The target is a YlxP-like protein from Thermoactinomycetaceae.

Target sequence: MHIGLLDCRCLLPGATSLKDKRRAVKSGLSRIRHRLNLSVAEVGAQDNRRWAELAVAGVGSDRRIVEKELQEAMRLLESVHDLEIVDAEISFL

Starting antibody Fv, numbered sequentially along each chain: VH: QVQLVQSGAEVKKPGASVKVSCKGSGYTFTQDDMHWVRQAPGQRLEWIGEIDPERGETKYNQKFKGRVTLTVDISASTAYMELSSLRSEDTAVYYCARLIVSSAGLQMIWGQGTLVTVSS VL: DVVMTQSPLSLPVTPGEPASISCRSSQSGERVISKRGLNWYLQKPGQSPQLLIYGASNRASGVPDRFSGSGSGTDFTLKISRVEAEDVGVYYCMQGPKQPYTFGQGTKVEIK

Modelled complex:
């Protein structure tokens, strides 16, 4: 059994309001939920217009598959127009 | 006329603390994160940390290992940087800077600087 | 930490001639630096750093069009098409928003 965690720090360069930031973050989380069997949440900086801290977690019997899914989640987050990953780390428990 | 005006120069002994103020005017103080940077003689410019003035949330350069505390007073539109356990190596000009975030990029706009001298 | 390396560190120029300053990142890990936080500053003697270029290529308000920035990935350049006497000082590049924010060593531009 393997449990993987992706921690991301993201910038919202085009957001002019907290509503704009939340729309972009919601889009990214939705893309992950729709395409991948992973748990995902905003875990910090929720009231900051400029920044978001996101976490993604997966569980599986094959570590390489879990890691590939977390890397795909990272690519999905980067596909959001106004969301830029500044720092990211994948770790296993 | 957006301005960041910092408190005056300070002379301190090793082991003391210093608190530098930075008053922002001409913009909504809580809309932009406030950063702190220092410039020591012969050294690279160093980022100290940032504070979200609306919520008081901070991030620090680990190099300062809990010696730095950033705070704000929203009603005074003023940010503060306190550096404790001063050493001679902390002699530098300390700058506050607001970070403006837009789709075109990140603009860091600096105050005039505060010289802090640490000597026996 | 992202290390920013400037070249040259000293740049004597004749007024009216072009100048060019390079800034390169070295970065361990999987990400290049963001263009959005690649800034250029001029620090004139006795003054705070003044923003010239942000987002790698955008001139800040009031900056003359003889200043231009370019680059992407790990390599960035500041150009001055025709240096004037008022352009003397130390030029710095800065990277962000990857923390800690980091700066180049500085390039001293002076009239020879």
């Amino acid at each position: 059994m393997h449990i993987g965690l992706l921690d991301c720090r993201c910038l919202l360069p085009g957001a002019t309001s907290l509503k704009d930031k939340r729309r972009a973050v919601k889009s990214g989380l939705s893309r992950i939920r729709h395409r991948l069997n992973l748990s995902v949440a905003e875990v910090g900086a929720q009231d900051n217009r400029r920044w978001a801290e996101l976490a993604v977690a997966g569980v599986g019997s094959d570590r390489r598959i879990v890691e590939k899914e977390l890397q795909e989640a990272m690519r999905l987050l980067e596909s959001v127009h106004d969301l830029e990953i500044v720092d990211a780390e994948i770790s296993f428990l | 006329q957006v301005q960041l005006v910092q408190s005056g120069a300070e002379v301190k002994k090793p082991g003391a603390s210093v608190k530098v103020s930075c008053k922002g005017s001409g913009y909504t103080f809580t809309q932009d994160d406030m950063h702190w940077v220092r410039q020591a003689p012969g050294q690279r410019l160093e980022w100290i940390g940032e504070i979200d003035p609306e919520r008081g949330e901070t991030k620090y350069n680990q190099k300062f290992k809990g010696r730095v505390t950033l705070t704000v007073d929203i009603s005074a539109s003023t940010a503060y940087m306190e550096l404790s356990s001063l050493r001679s190596e902390d002699t530098a000009v300390y700058y506050c800077a607001r970070l403006i975030v837009s789709s075109a990029g990140l603009q860091m706009i600096w105050g005039q600087g505060t010289l802090v001298t640490v000597s026996s | 930490d992202v290390v920013m390396t400037q070249s040259p560190l000293s740049l004597p120029v004749t007024p009216g001639e072009p100048a060019s300053i390079s800034c390169r990142s070295s970065q361990s890990g999987e990400r290049v630096i963001s263009k959005r936080g690649l800034n250029w500053y001029l620090q004139k003697p006795g003054q705070s750093p003044q923003l010239l270029i942000y987002g790698a290529s955008n001139r800040a308000s009031g900056v003359p069009d003889r200043f231009s920035g370019s680059g992407s990935g790990t390599d960035f350049t500041l150009k001055i098409s025709r240096v004037e006497a008022e352009d003397v000082g130390v030029y710095y590049c800065m990277q962000g928003p990857k923390q800690p924010y980091t700066f180049g060593q500085g390039t001293k531009v002076e009239i020879k």

All structures and effects on binding below are computed predictions, not measurements.

Consider heavy-chain S102G, in CDR-H3. Predicted affinity is essentially unchanged, and the starting design remains the parent. Serine and glycine both only graze target Pro13, so there is probably little to lose by removing the side chain.

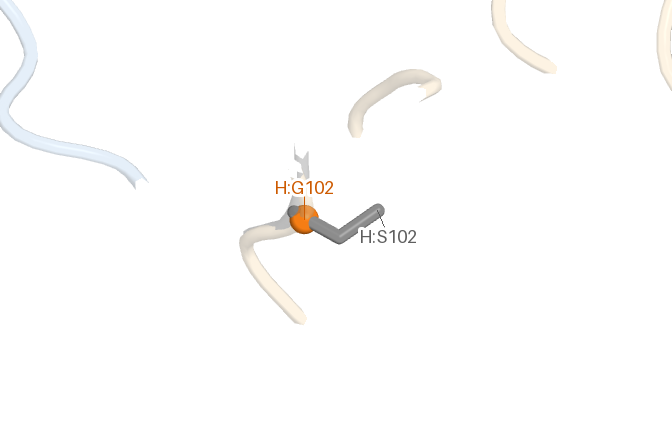
Heavy-chain S102G, with the old side chain gray and the new orange; target residues, blue in other close-ups, are too distant to appear. Only one of the repeated predictions is pictured each time, with dashes for its possible hydrogen bonds; the discussion ignores those that don't recur across predictions.

Next come light-chain R31I and K98Y. The prediction is weaker binding, so the parent stays. Arg31 has no stable target partner, but Lys98 in CDR-L3 forms a salt bridge with target Asp87. Tyrosine cannot supply that charge, a plausible cost, although the design has no reliable pose and neither mutation is tested alone.

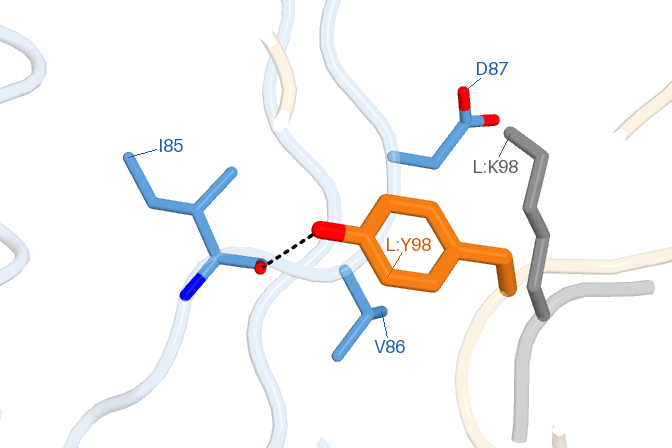
Light-chain K98Y, with target Ile85, Val86 and Asp87.

With heavy-chain D32G applied, binding is expected to fall sharply. Asp32 in CDR-H1 only brushes target Arg50, which does not explain so large a loss. Glycine may loosen a loop whose neighboring residues, Gln31 and Asp33, both engage that arginine.

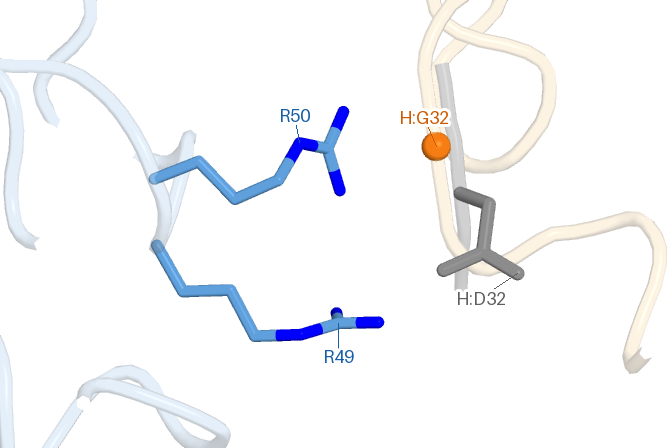
Heavy-chain D32G, with target Arg49 and Arg50.

Consider heavy-chain D32S with light-chain R31Y. Predicted affinity is lower than the parent's. Neither original residue makes much contact, and the new pose is uncertain. The loss is milder than with D32G, perhaps because serine preserves the loop's shape better, but the second mutation clouds the comparison.

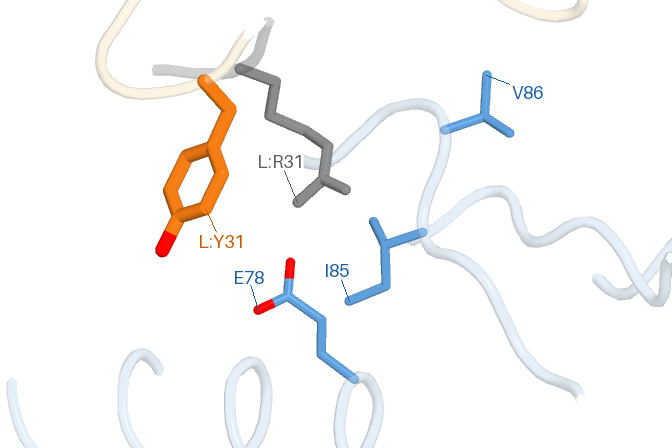
Light-chain R31Y on the parent's pose, with target Glu78, Ile85 and Val86.

For heavy-chain D33G and L106I, the prediction is much weaker binding. In the parent, Asp33 forms a salt bridge with target Arg50 and a hydrogen bond to Trp51, while Leu106 in CDR-H3 rests against target Leu11. The design cannot be placed reliably, but losing a carboxylate seems more disruptive than reshaping a hydrophobic side chain.

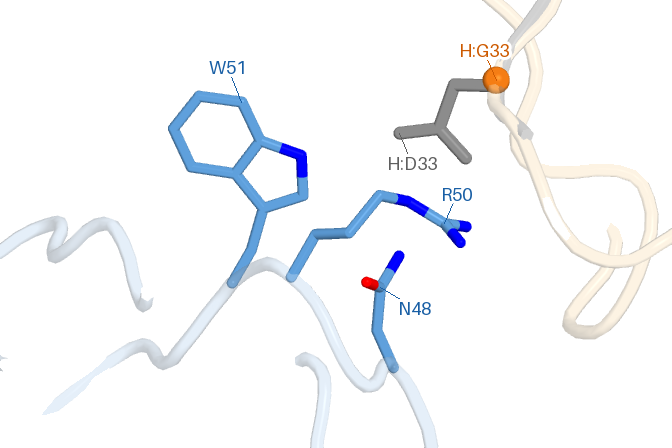
Heavy-chain D33G on the parent's pose, with target Asn48, Arg50 and Trp51.

With heavy-chain D33N and L106I applied, modelled binding is again greatly reduced. Asparagine has about the size of aspartate and can hydrogen bond, but it is neutral. This suggests that target Arg50 needs a charged partner, though L106I accompanies both substitutions.

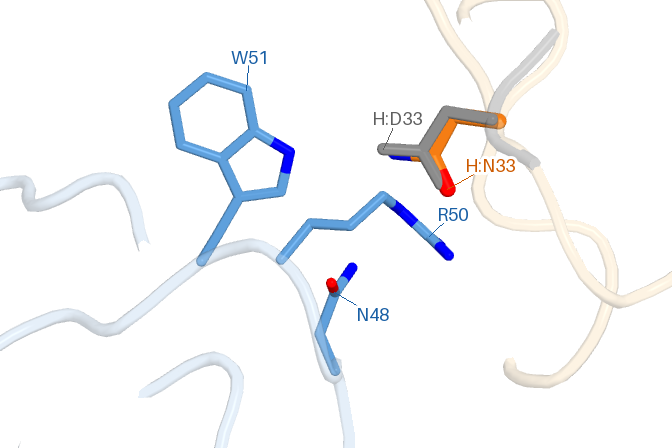
Heavy-chain D33N on the parent's pose, with target Asn48, Arg50 and Trp51.

Take heavy-chain V101W with L106K. Computed affinity is lowered. Both original CDR-H3 residues lie against target Leu11, and Val101 also meets target Pro13. No dependable pose emerges, but tryptophan may crowd this nonpolar patch, and lysine would bring it a charge that is costly to bury.

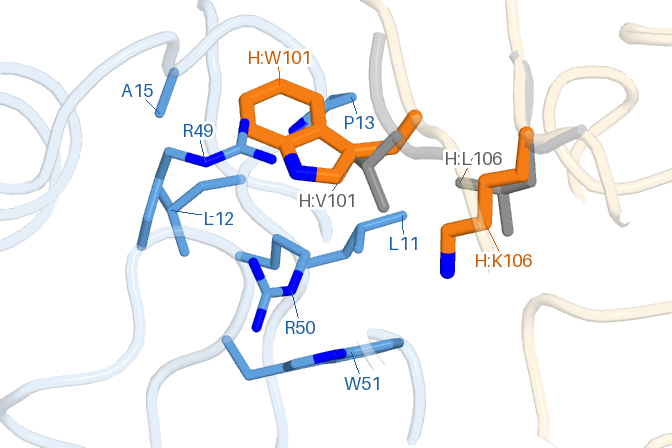
Heavy-chain V101W and L106K on the parent's pose, with target residues including Leu11, Pro13 and Trp51.

Next are heavy-chain D33G and K59T. The prediction is a large loss of binding. Lys59 in CDR-H2 pairs with target Glu53 but sits near the like-charged target Arg9. Any relief from that repulsion is presumably outweighed by giving up two salt bridges, one from each mutated residue.

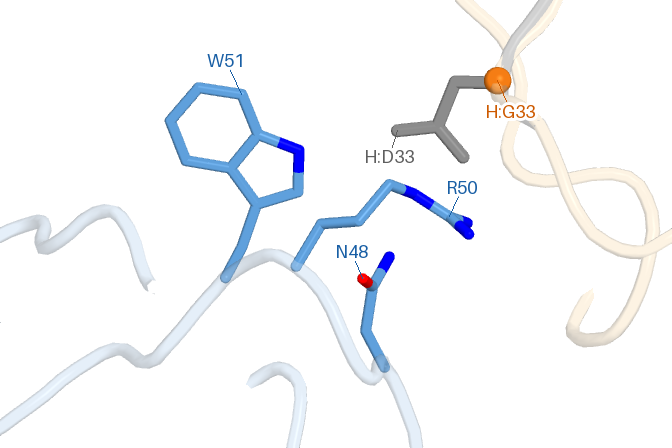
Heavy-chain D33G on the parent's pose, with target Asn48, Arg50 and Trp51.

With light-chain P97A applied, predicted binding is enhanced, and this design becomes the parent. Pro97 in CDR-L3 sits against target Trp51 and Val86. Alanine keeps the Val86 contact and adds a backbone hydrogen bond to target Arg9, which light-chain Tyr101 now also touches and hydrogen bonds. Removing the rigid proline ring probably lets the loop settle around this arginine.

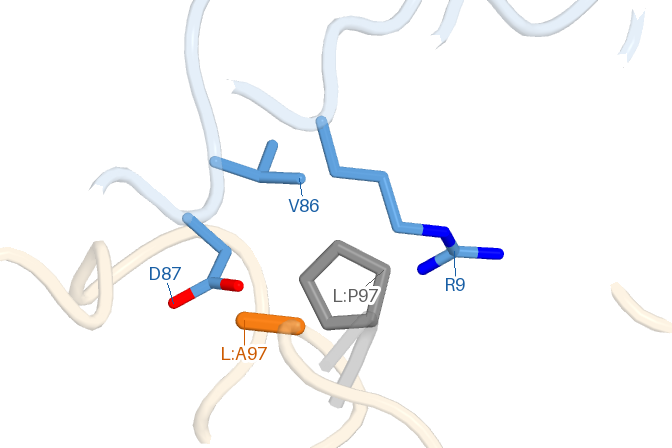
Light-chain P97A, the old binder overlaid on the new pose, with target Arg9, Val86 and Asp87.

Consider heavy-chain V101L with light-chain E30A. Predicted affinity drops steeply. Val101 fits among target Leu11, Pro13 and Trp51, whereas Glu30 has no lasting contact in this parent. The new pose is unreliable, but both designs that enlarge Val101 fare worse, hinting at limited room.

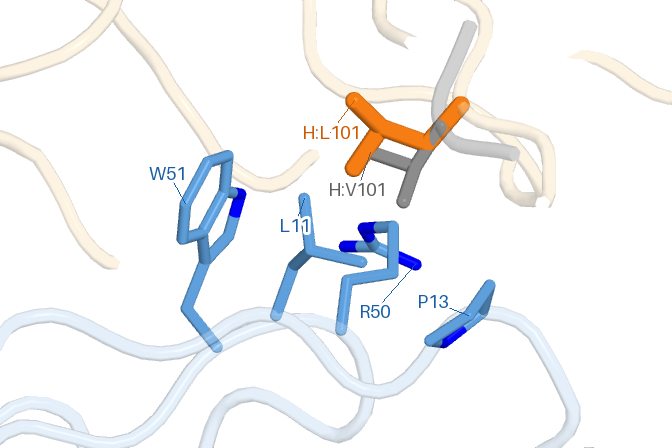
Heavy-chain V101L on the parent's pose, with target Leu11, Pro13, Arg50 and Trp51.

For heavy-chain R55N and S102L, the prediction is little change in binding, and neither is kept. Arg55 in CDR-H2 only skims target Leu18 and Asp47. Asparagine hydrogen bonds to the Asp47 backbone, and heavy-chain Asp52 gains a bond to target Asn48. Leu102, like serine, hardly reaches the target. The new hydrogen bonds may simply replace bonds to water.

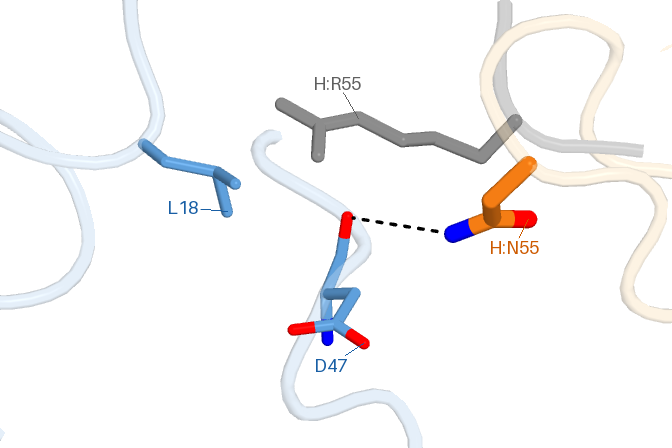
Heavy-chain R55N, with target Leu18 and Asp47.

With heavy-chain D33L and light-chain A97L applied, binding is expected to be far weaker. Leucine can reproduce neither Asp33's salt bridge with target Arg50 nor its hydrogen bond, in this parent, to target Asn48. Added bulk at light-chain position 97 may also disturb the fit near target Arg9, though no trustworthy pose shows this.

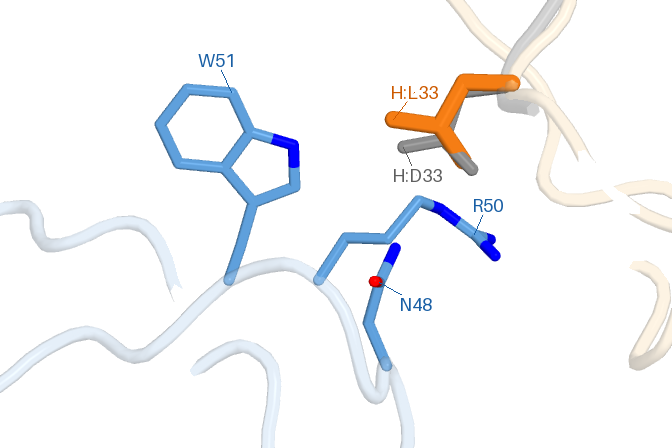
Heavy-chain D33L on the parent's pose, with target Asn48, Arg50 and Trp51.

Consider heavy-chain R55D with light-chain K98R. Computed affinity is much lower. Aspartate would put a negative charge near target Asp47, while arginine may fit less well where Lys98 leans on target Asp87. With the pose unresolved, either could be responsible.

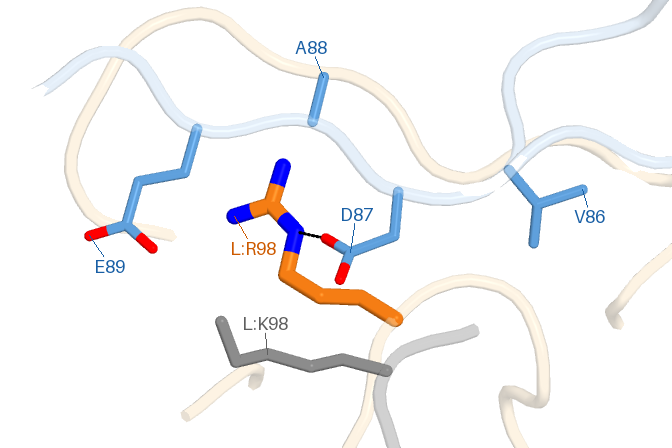
Light-chain K98R, with target Val86, Asp87, Ala88 and Glu89.

Next come heavy-chain R55S and light-chain Q99H. The prediction is stronger binding, and both pass into the parent. The small serine nestles against target Asp47, which arginine only grazed. His99 keeps glutamine's packing against target Arg9 and adds a hydrogen bond, and the light-chain Gly96 backbone supplies another. Fuller engagement of Arg9 plausibly helps, but the two mutations' effects cannot be separated.

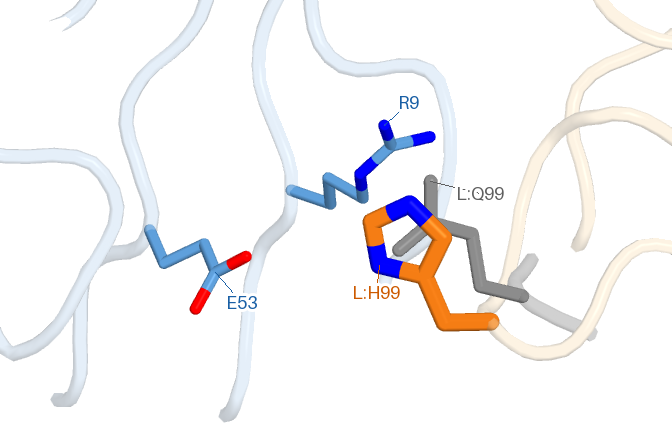
Light-chain Q99H, with target Arg9 and Glu53.

With light-chain R31L and A97I applied, modelled binding is greatly reduced. In this parent, Arg31 in CDR-L1 forms a salt bridge with target Glu89, which leucine forfeits. Ile97 keeps alanine's contacts and reaches target Asp87, yet light-chain Gly96 loses its bond to target Arg9, and heavy-chain Asp33 and Val101 lose their contacts with target Trp51. The larger side chain may shift the whole interface.

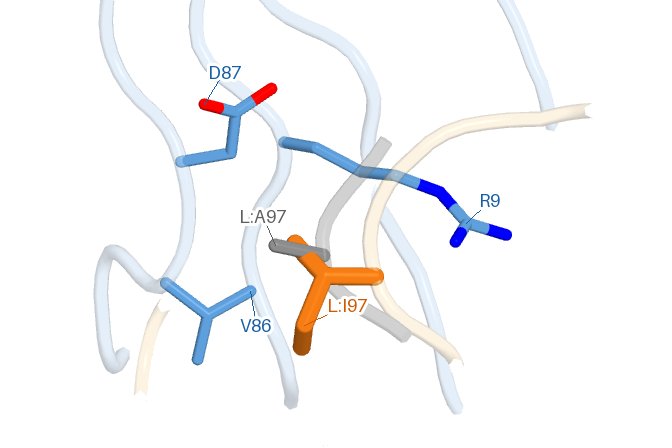
Light-chain A97I, with target Arg9, Val86 and Asp87.

Consider heavy-chain L106I with light-chain E30H. Predicted affinity is raised, and both are kept. Leu106 touches target Leu11 and Trp51, while isoleucine retains only Trp51. His30 trades a salt bridge with target Arg63 for packing against target Ile90, and heavy-chain Asp33 loses its hydrogen bond to Trp51. These contacts do not clearly explain the gain. L106I is evidently tolerable here, which points to the Asp33 mutations as the likelier problem in its earlier pairings.

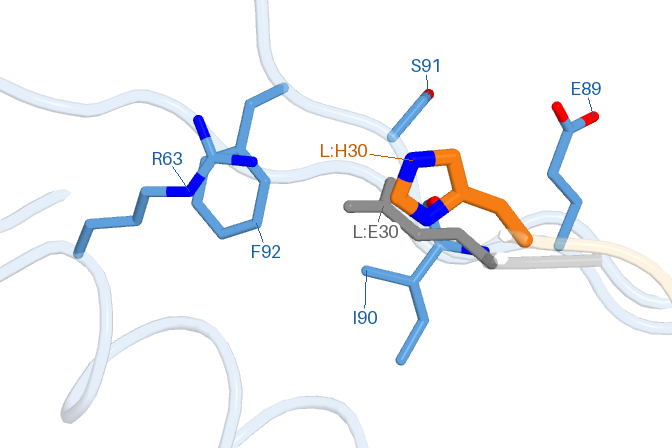
Light-chain E30H, with target residues including Arg63, Glu89 and Ile90.

The best design of the series carries heavy-chain R55S and L106I with light-chain E30H, P97A and Q99H. It is predicted to bind far better than the start, with a confidently modelled interface.

Its sequence: VH: QVQLVQSGAEVKKPGASVKVSCKGSGYTFTQDDMHWVRQAPGQRLEWIGEIDPESGETKYNQKFKGRVTLTVDISASTAYMELSSLRSEDTAVYYCARLIVSSAGIQMIWGQGTLVTVSS VL: DVVMTQSPLSLPVTPGEPASISCRSSQSGHRVISKRGLNWYLQKPGQSPQLLIYGASNRASGVPDRFSGSGSGTDFTLKISRVEAEDVGVYYCMQGAKHPYTFGQGTKVEIK

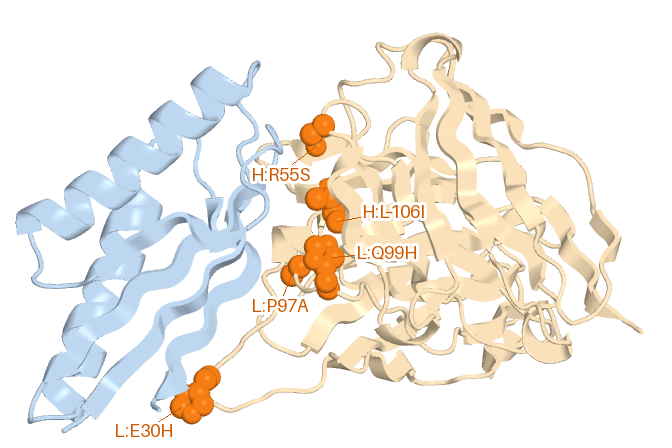
The final complex, with the target pale blue, the binder pale orange and the mutated side chains as orange spheres.

The predictions favor a binder that satisfies two target arginines in different ways. Arg50, in a loop, takes negative charge from heavy-chain Asp33 and Asp52, plus a backbone hydrogen bond from heavy-chain Gln31. Arg9, on a strand, takes hydrogen bonds from light-chain His99 and Tyr101 and the backbone of Gly96 and Ala97, with a small side chain preferred at position 97.

Around these, the models favor compact hydrophobic residues at heavy-chain positions 101 and 106 for the target patch of Leu11, Pro13 and Trp51, a small neutral residue at heavy-chain 55, and histidine at light-chain 30. Positive charges at heavy-chain 59 and light-chain 31 and 36 meet target Glu53, Glu89 and Glu84, respectively. Although most of the evidence comes from paired mutations, the predictions argue against replacing heavy-chain Asp32 or Asp33 or light-chain Lys98, enlarging heavy-chain Val101 or light-chain Ala97, and placing an acid beside target Asp47.